# Fitting a minibinder to a BON domain-containing protein

The surface this binder covers is formed mainly by the target's N-terminal segment and the beginning of a later helix. It offers leucine, proline and isoleucine side chains, bordered by glutamines, a threonine and two lysines. The target is a BON domain-containing protein from a Burkholderiales bacterium, and the binder is a 94-residue minibinder.

Target sequence: MNQANQLTPTPQKLREIANDIAKEAGISPGQVTIQANGNGGYTATVGGVSHSGSLKEVTDWARAEARRLAEESRSDDYGPGGM

Starting binder: SLITRATLDKLFDILIDKIEKVEGEPVPDYTRDILRNFMEALFKNSKTFKEFLDLFAQNLTNLATFLQGVYGKDYKKAVEDIYDLFKAELAALS

Computed backbone of the complex, before any changes:
């Protein structure tokens, strides 16, 4: 089913999407991954936290989670003088 | 008649417009790219518009499954509607 394979995002495409999400949020590329489930759904992982669902659902979730992770990292980086 | 690139582009626009009408928002670039590659693959394996439509029909379930993977909702009706719109385009060229 060559046409079915055309309708399945490649691992490289999923990595590109994940890397774009990490870049947009300002976190390391290795902190965002997206994988196909084999059942027509997807799993995204951001900073060790995972979410499964439709591709749009997991990409939307991953963007939000990556932004929260980036903000938490900045908050954690404040020192006594960092305010 | 032979399927042309101009016809492929028009059929692709019909496909995208239907999805955007169902969703109420633009199709994300990563989804648009996959759908374009799918339509290009059908085009490359077709000489005539009828051959293109026959291949598209053979992939209705695959397309509906893909769109369900992207959006999390049943796309069987929408994909059948797209096929009907494509058939209307062929009829208009006759």
């Amino acid at each position: 089913m060559n046409q079915a394979n055309q309708l399945t995002p490649t691992p490289q495409k999923l990595r590109e999407i994940a890397n774009d999400i990490a870049k947009e949020a300002g976190i390391s590329p290795g902190q965002v991954t997206i994988q196909a489930n084999g059942n027509g759904g997807y799993t995204a992982t951001v900073g060790g936290v995972s979410h499964s669902g439709s591709l749009k659902e997991v990409t939307d979730w991953a963007r939000a989670e990556a932004r929260r992770l980036a903000e938490e990292s900045r908050s954690d980086d404040y020192g006594p003088g960092g305010m | 008649s032979l399927i042309t690139r101009a016809t492929l582009d028009k059929l692709f626009d019909i496909l995208i417009d239907k999805i955007e009408k169902v969703e109420g928002e633009p199709v994300p670039d990563y989804t648009r790219d996959i759908l374009r590659n799918f339509m290009e693959a059908l085009f490359k394996n077709s000489k005539t518009f009828k051959e293109f439509l026959d291949l598209f029909a053979q992939n209705l379930t695959n397309l509906a499954t893909f769109l369900q993977g992207v959006y999390g909702k049943d796309y069987k009706k929408a994909v059948e509607d797209i096929y009907d719109l494509f058939k209307a385009e062929l009829a208009a060229l006759s």

All structures, and the effect of every sequence change, are computed predictions rather than measurements. Each candidate is made from the reference, meaning the best design so far, and is compared with it. At first, the reference is the starting binder.

## The binder's loops and helix 2

Candidate 1. Does E25Y help, hurt or make no difference?

Result: It is predicted to hurt. Binder E25 lies in a loop and forms a salt bridge with target K56. Tyrosine still rests against that lysine but brings no negative charge, so its packing appears to be a poor exchange for the ion pair. E25 stays.

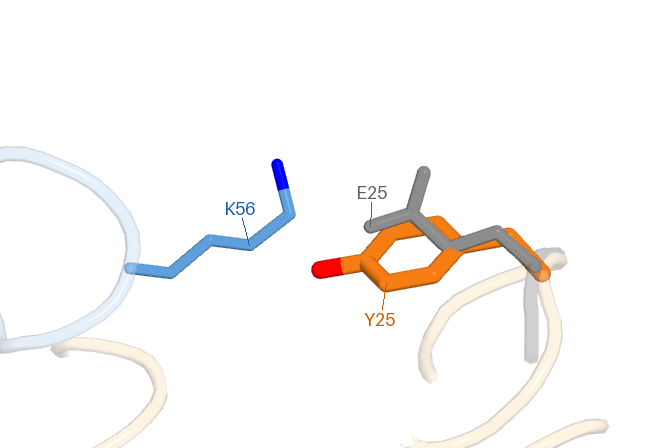
E25Y beside target K56, with the old side chain in gray, the new one in orange and the target in blue. Throughout, dashed lines are the polar contacts of just the one model drawn; only those that persist from model to model count as bonds in the text.

Candidate 2. Is the Y30E version a better binder than the reference?

Result: No, it is predicted to be far poorer. Binder Y30, on helix 2, lies against target I17 and L55 and hydrogen-bonds to target T59. With glutamate, the binder cannot be placed reliably on the target. A likely reason is that a shorter, charged side chain cannot cover this nonpolar patch and is costly to bury. Y30 stays.

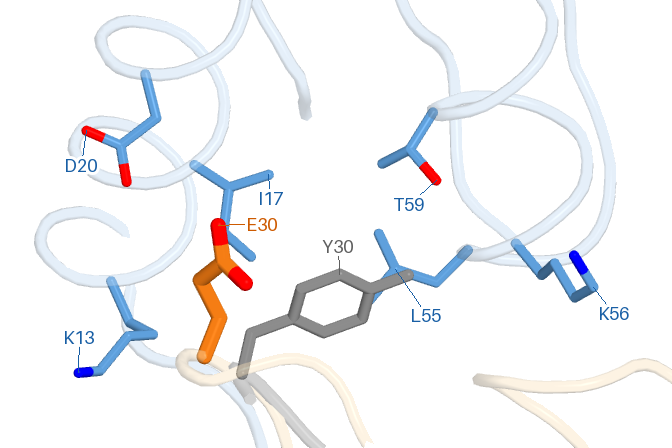
Y30E with target I17, L55, T59 and their neighbours.

Candidate 3. Does L2P cost anything in binding?

Result: No, predicted binding improves. Neither leucine nor proline makes a lasting target contact from this loop position at the binder's N-terminus. Elsewhere, binder N45 gains a contact with target M1. The benefit may be indirect, since the contacts at position 2 do not explain it. L2P becomes part of the reference.

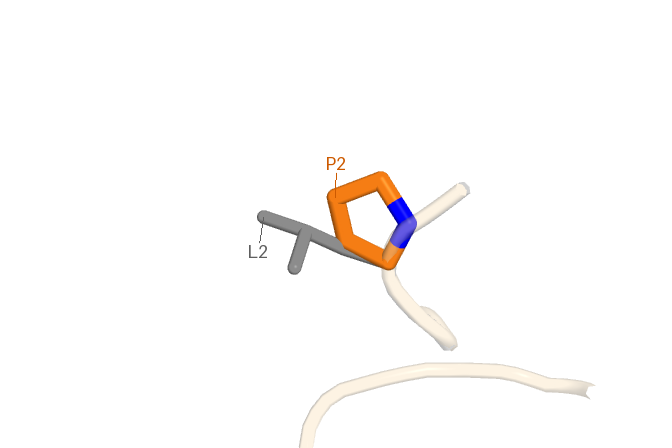
L2P, with the old binder laid onto the new pose and no target residue near enough to draw.

## Along helices 2 and 3

Candidate 4. How does G69T rate: helpful, harmful or neutral?

Result: Very harmful, by prediction. Binder G69, on helix 3, makes a backbone-to-backbone hydrogen bond with target L55. Threonine keeps that bond and adds contact with target Y42, but neighbouring binder V70 loses its own backbone bond to L55. The branched side chain may keep the two backbones from fitting as closely as glycine allows. G69 stays.

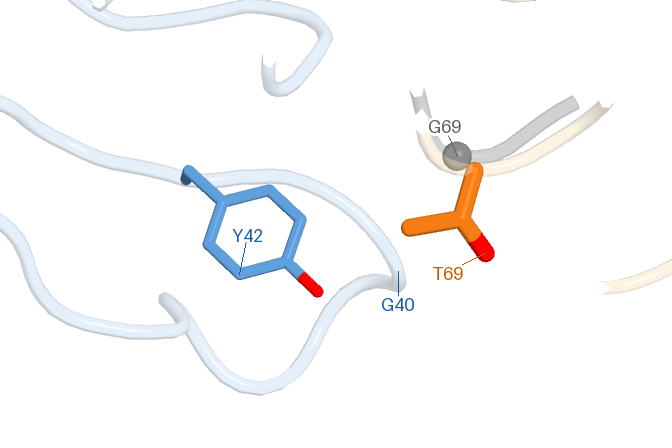
G69T near target G40 and Y42.

Candidate 5. Does F38R make a better binder than the reference?

Result: No, the modelled binding is much worse. Binder F38, on helix 2, packs against target Q3 and L7, whereas the arginine variant has no dependable bound arrangement. Putting a charge where a nonpolar ring meets a leucine probably disrupts the hydrophobic contact. F38 is retained.

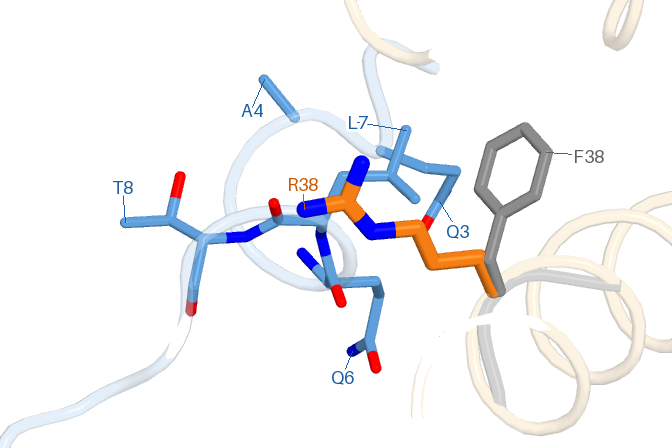
F38R laid onto the earlier design's pose, with target Q3, A4, Q6, L7 and T8.

Candidate 6. With L2P in place, does Y30E carry a cost?

Result: Yes, a large loss of binding is predicted. In this reference, binder Y30 contacts target I17, L55 and T59 and keeps its hydrogen bond to T59. Glutamate again leaves the binder's position uncertain, suggesting that the proline does not make up for the missing ring. The reference is unchanged.

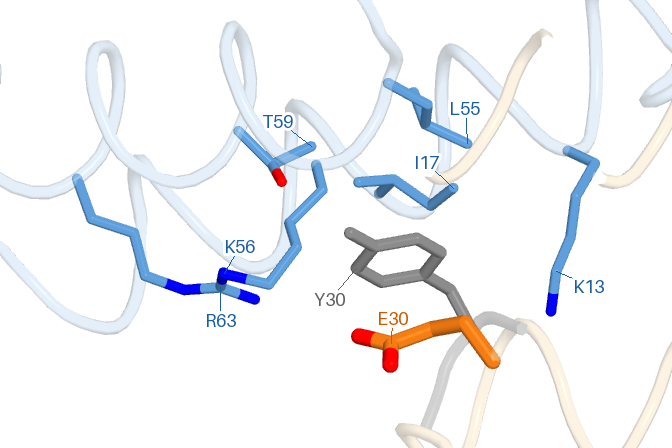
Y30E in the L2P design, among target residues including I17, L55 and T59.

Candidate 7. Does L42P help, hurt or leave things level?

Result: It is predicted to hurt badly. Binder L42 sits on helix 2 against target Q3, and with proline no trustworthy complex emerges. Proline lacks the backbone NH used in helical hydrogen bonds, so it may distort the helix that also carries binder Y30 and F38. L42 stays.

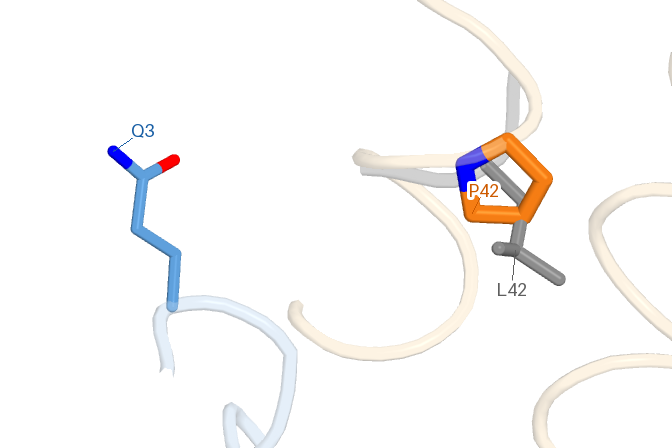
L42P beside target Q3.

## Around target L55 and K56

Candidate 8. Does the P28E version bind better than the reference?

Result: Yes, it is predicted to bind far better. Binder P28, in the loop before helix 2, has no consistent target contact. Glutamate reaches target K56, lying against it and forming a salt bridge.

The new ion pair plausibly outweighs two apparent drawbacks. Binder E28 sits close to the like-charged target D60, and some contacts elsewhere disappear: binder N59 loses its packing and hydrogen bond with target Q3, and binder N62 its hydrogen bond to target N2. The reference is now L2P+P28E.

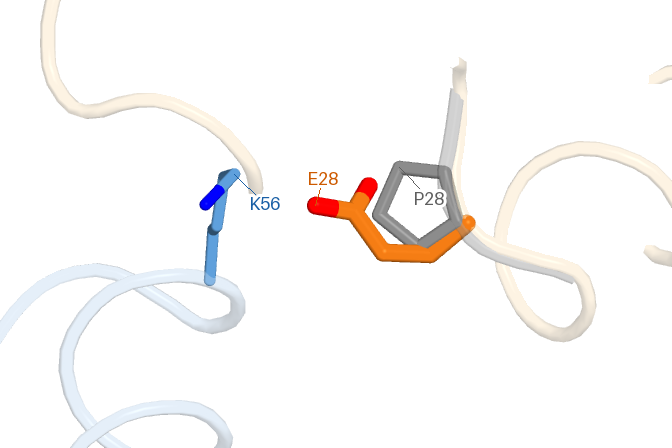
P28E beside target K56.

Candidate 9. Does Y30E cost any binding in the L2P+P28E design?

Result: Yes, expected binding falls sharply. The ring that covers target I17, L55 and T59 is removed, along with the hydroxyl that bonds to T59, and again no reliable placement results. The added salt bridge nearby seems unable to stand in for binder Y30, which is kept.

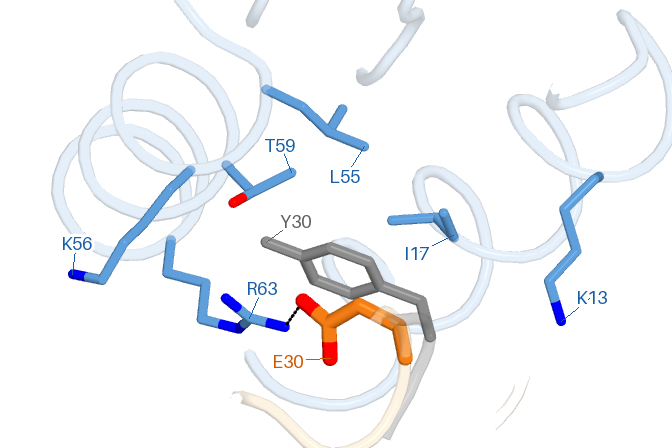
Y30E in the L2P+P28E design, with target I17, L55, K56, T59 and nearby residues.

## The target's N-terminal segment and the K56 region

Candidate 10. Is F66W helpful, harmful or neutral?

Result: It is computed to be very harmful. Binder F66, on helix 3, rests on target L7 and P9. With tryptophan, the binding arrangement becomes uncertain. Both side chains are aromatic, so the larger double ring may simply not fit this site. F66 stays.

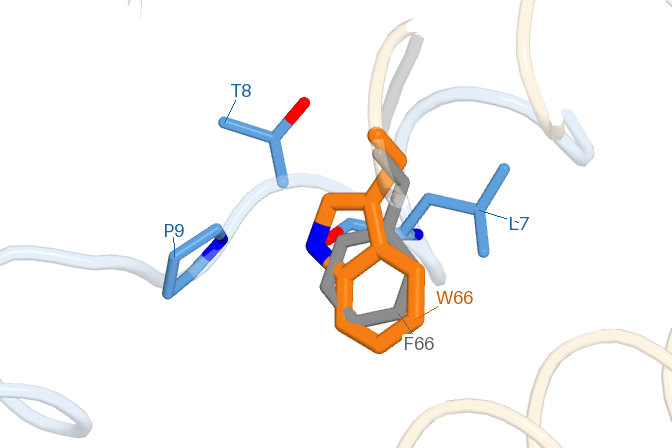
F66W with target L7, T8 and P9.

Candidate 11. Is the E25D version a better binder than the reference?

Result: No, the two are predicted to be on par. Binder E25 touches target K56 and forms a salt bridge with it, while the shorter aspartate holds no regular contact. Binder E28 also pairs with K56, which may make the bridge from position 25 dispensable. E25Y, by contrast, removes the charge altogether in a design lacking E28. The reference keeps E25.

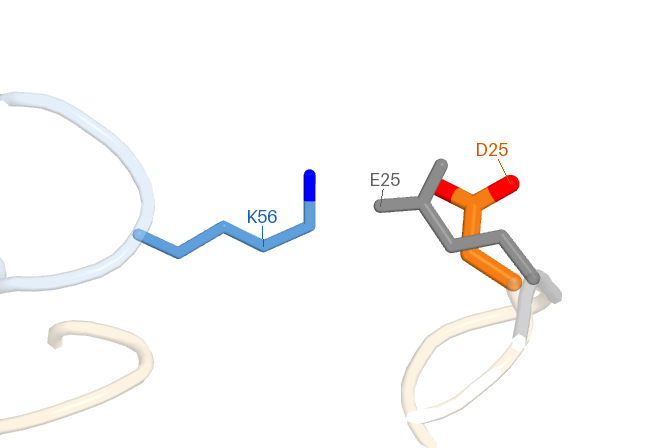
E25D near target K56.

Candidate 12. Does E28V give up any binding?

Result: Yes, the predicted loss is large. Valine has no stable contact with the target, so the packing and salt bridge between binder E28 and target K56 are gone. Binder I34 also loses touch with target K13. Removing the like charge near target D60 evidently does not compensate, which supports the K56 contact as the source of the P28E gain. E28 stays.

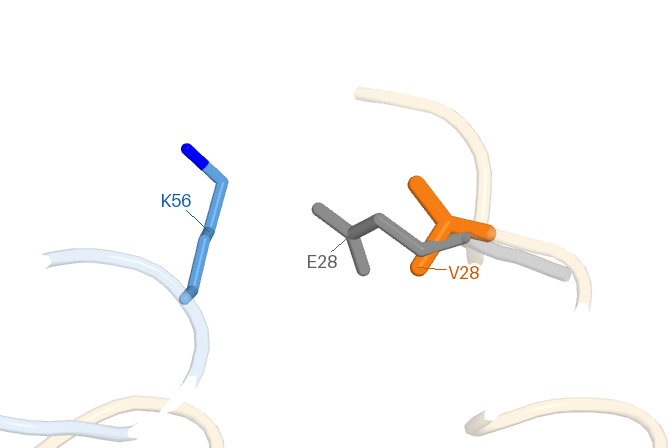
E28V near target K56.

Candidate 13. How does L42H rate: a gain, a loss or neutral?

Result: About neutral in the prediction. Histidine at binder position 42 lies against target Q3, as leucine does. A polar glutamine can plausibly accept either neighbour, which suggests that the trouble with L42P lies in the backbone. With no clear gain, L42 remains.

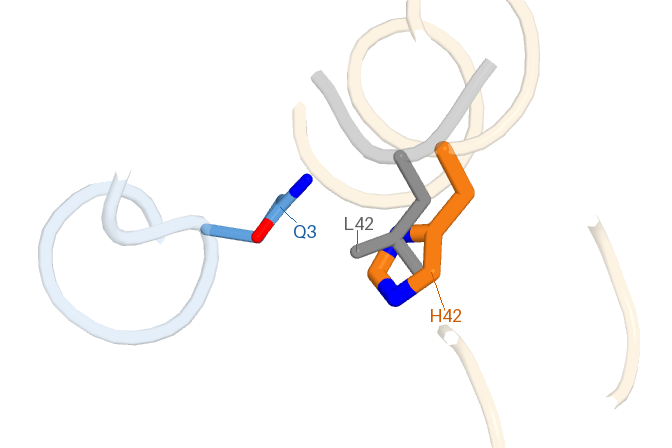
L42H beside target Q3.

## Aromatic side chains on helices 2 and 3

Candidate 14. Does Y30F give a better binder than the reference?

Result: No, it is predicted to be poorer. Phenylalanine still covers target I17 and L55, but loses both the hydrogen bond and the packing with target T59. Target K13 also loses its salt bridge with binder D33 and its contact with binder I34. The setback is smaller than with glutamate, suggesting that the ring does much of the work and the hydroxyl adds to it. Y30 stays.

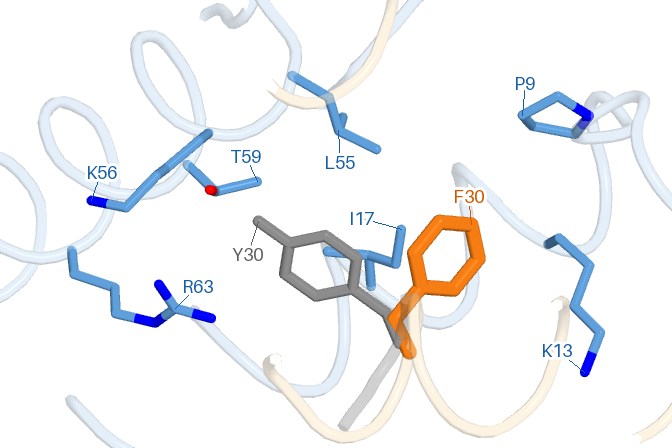
Y30F among target residues including K13, I17, L55 and T59.

Candidate 15. Is there a binding cost to Y71T?

Result: Yes, modelled binding drops steeply. Binder Y71, on helix 3, lies against target K56, whereas threonine only grazes target S54. An aromatic ring can cover the hydrocarbon part of a lysine, and threonine is probably too short to do so here. Y71 is retained.

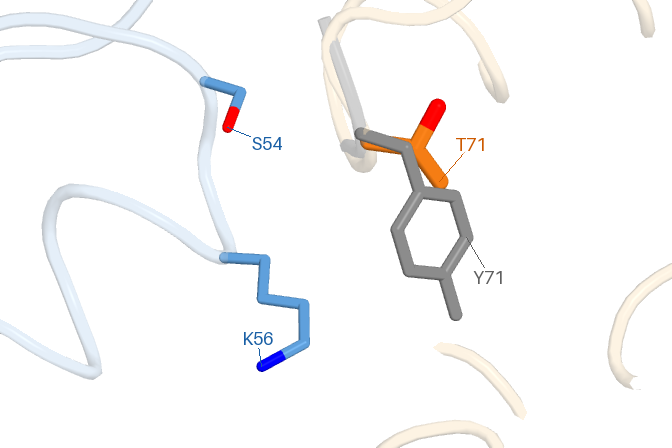
Y71T with target S54 and K56.

Candidate 16. Does F66Y help, hurt or change nothing?

Result: It is predicted to hurt. Tyrosine preserves the contacts of binder F66 with target L7 and P9, although binder I34 loses contact with target K13. The extra hydroxyl may be awkward in this nonpolar spot. Together with the larger loss for tryptophan, this hints at little tolerance for added bulk or polarity. F66 stays.

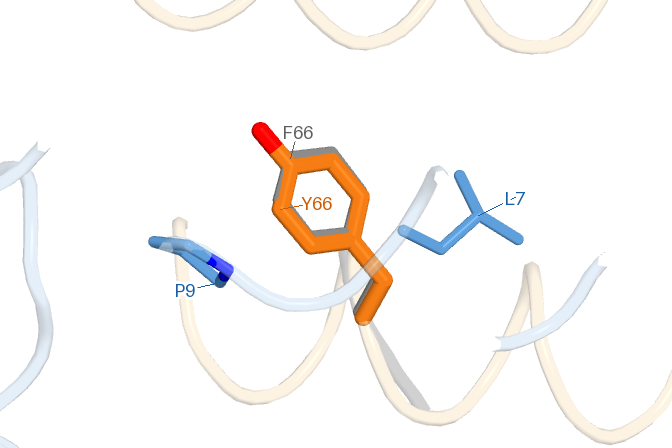
F66Y with target L7 and P9.

## Between target L7 and K13

Candidate 17. Is the I34F version a better binder than the reference?

Result: Yes, it is predicted to be better. Binder I34, on helix 2, contacts target L7, P9 and K13, and phenylalanine keeps only the latter two. Further along the helix, binder N37 gains contact with target Q6 and binder A41 with target Q3, while binder D33 loses its salt bridge to K13. The flat ring may fit well against proline and the lysine's carbon chain, and may settle the helix differently. I34F joins the reference.

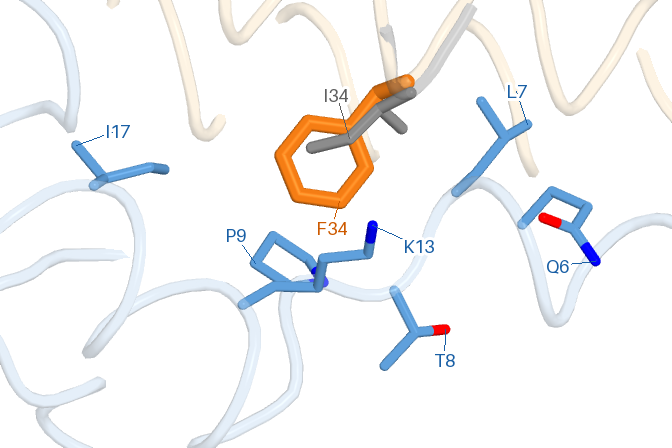
I34F with target Q6, L7, T8, P9, K13 and I17.

Candidate 18. Does F34M cost anything in binding?

Result: Yes, predicted binding weakens. Methionine keeps the contacts of binder F34 with target P9 and K13 and adds target L7 and T8. Elsewhere, binder E25 comes close to the like-charged target D60. That repulsion, or the cost of ordering a flexible side chain, may contribute. Touching more residues need not mean a better fit, and F34 stays.

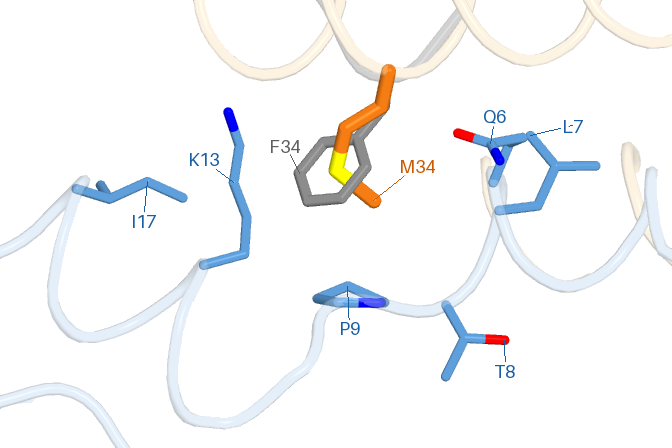
F34M with target Q6, L7, T8, P9, K13 and I17.

## The whole interface

The best design overall is L2P+P28E+I34F. It is predicted to bind far better than the starting binder, and its interface is modelled with confidence.

Final binder: SPITRATLDKLFDILIDKIEKVEGEPVEDYTRDFLRNFMEALFKNSKTFKEFLDLFAQNLTNLATFLQGVYGKDYKKAVEDIYDLFKAELAALS

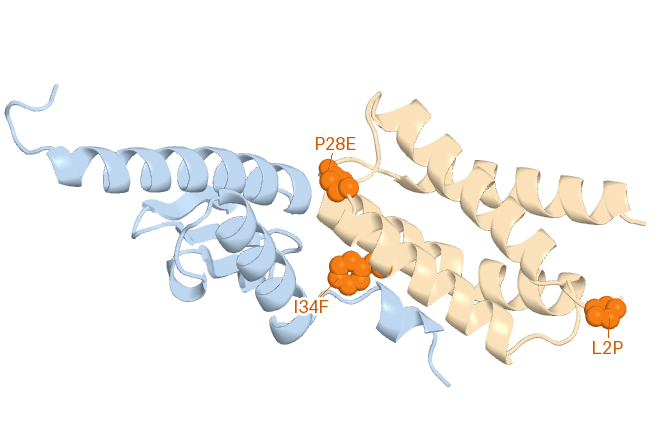
The final complex, with the target in pale blue, the binder in pale orange and the L2P+P28E+I34F side chains as orange spheres.

The predictions favor specific aromatic side chains over the target's nonpolar patches. Binder position 30 does best with tyrosine, covering target I17 and L55 while bonding to T59. Among the residues tried, phenylalanine is preferred at binder positions 34, 38 and 66, which together cover target Q3, L7, P9 and K13.

Around target K56, they favor glutamate at binder position 28 and tyrosine at 71. With E28 present, either acidic residue serves at binder position 25. Glycine is preferred at binder position 69, where it and V70 bond to the target backbone. Binder position 42 accepts leucine or histidine, and proline at position 2 is favored without a clear structural explanation.

In the binder, the predictions argue against charged replacements for the rings at 30 and 38, proline at 42, bigger or more polar rings at 66, threonine at 69 or 71, and giving up the acidic side chains that face target K56.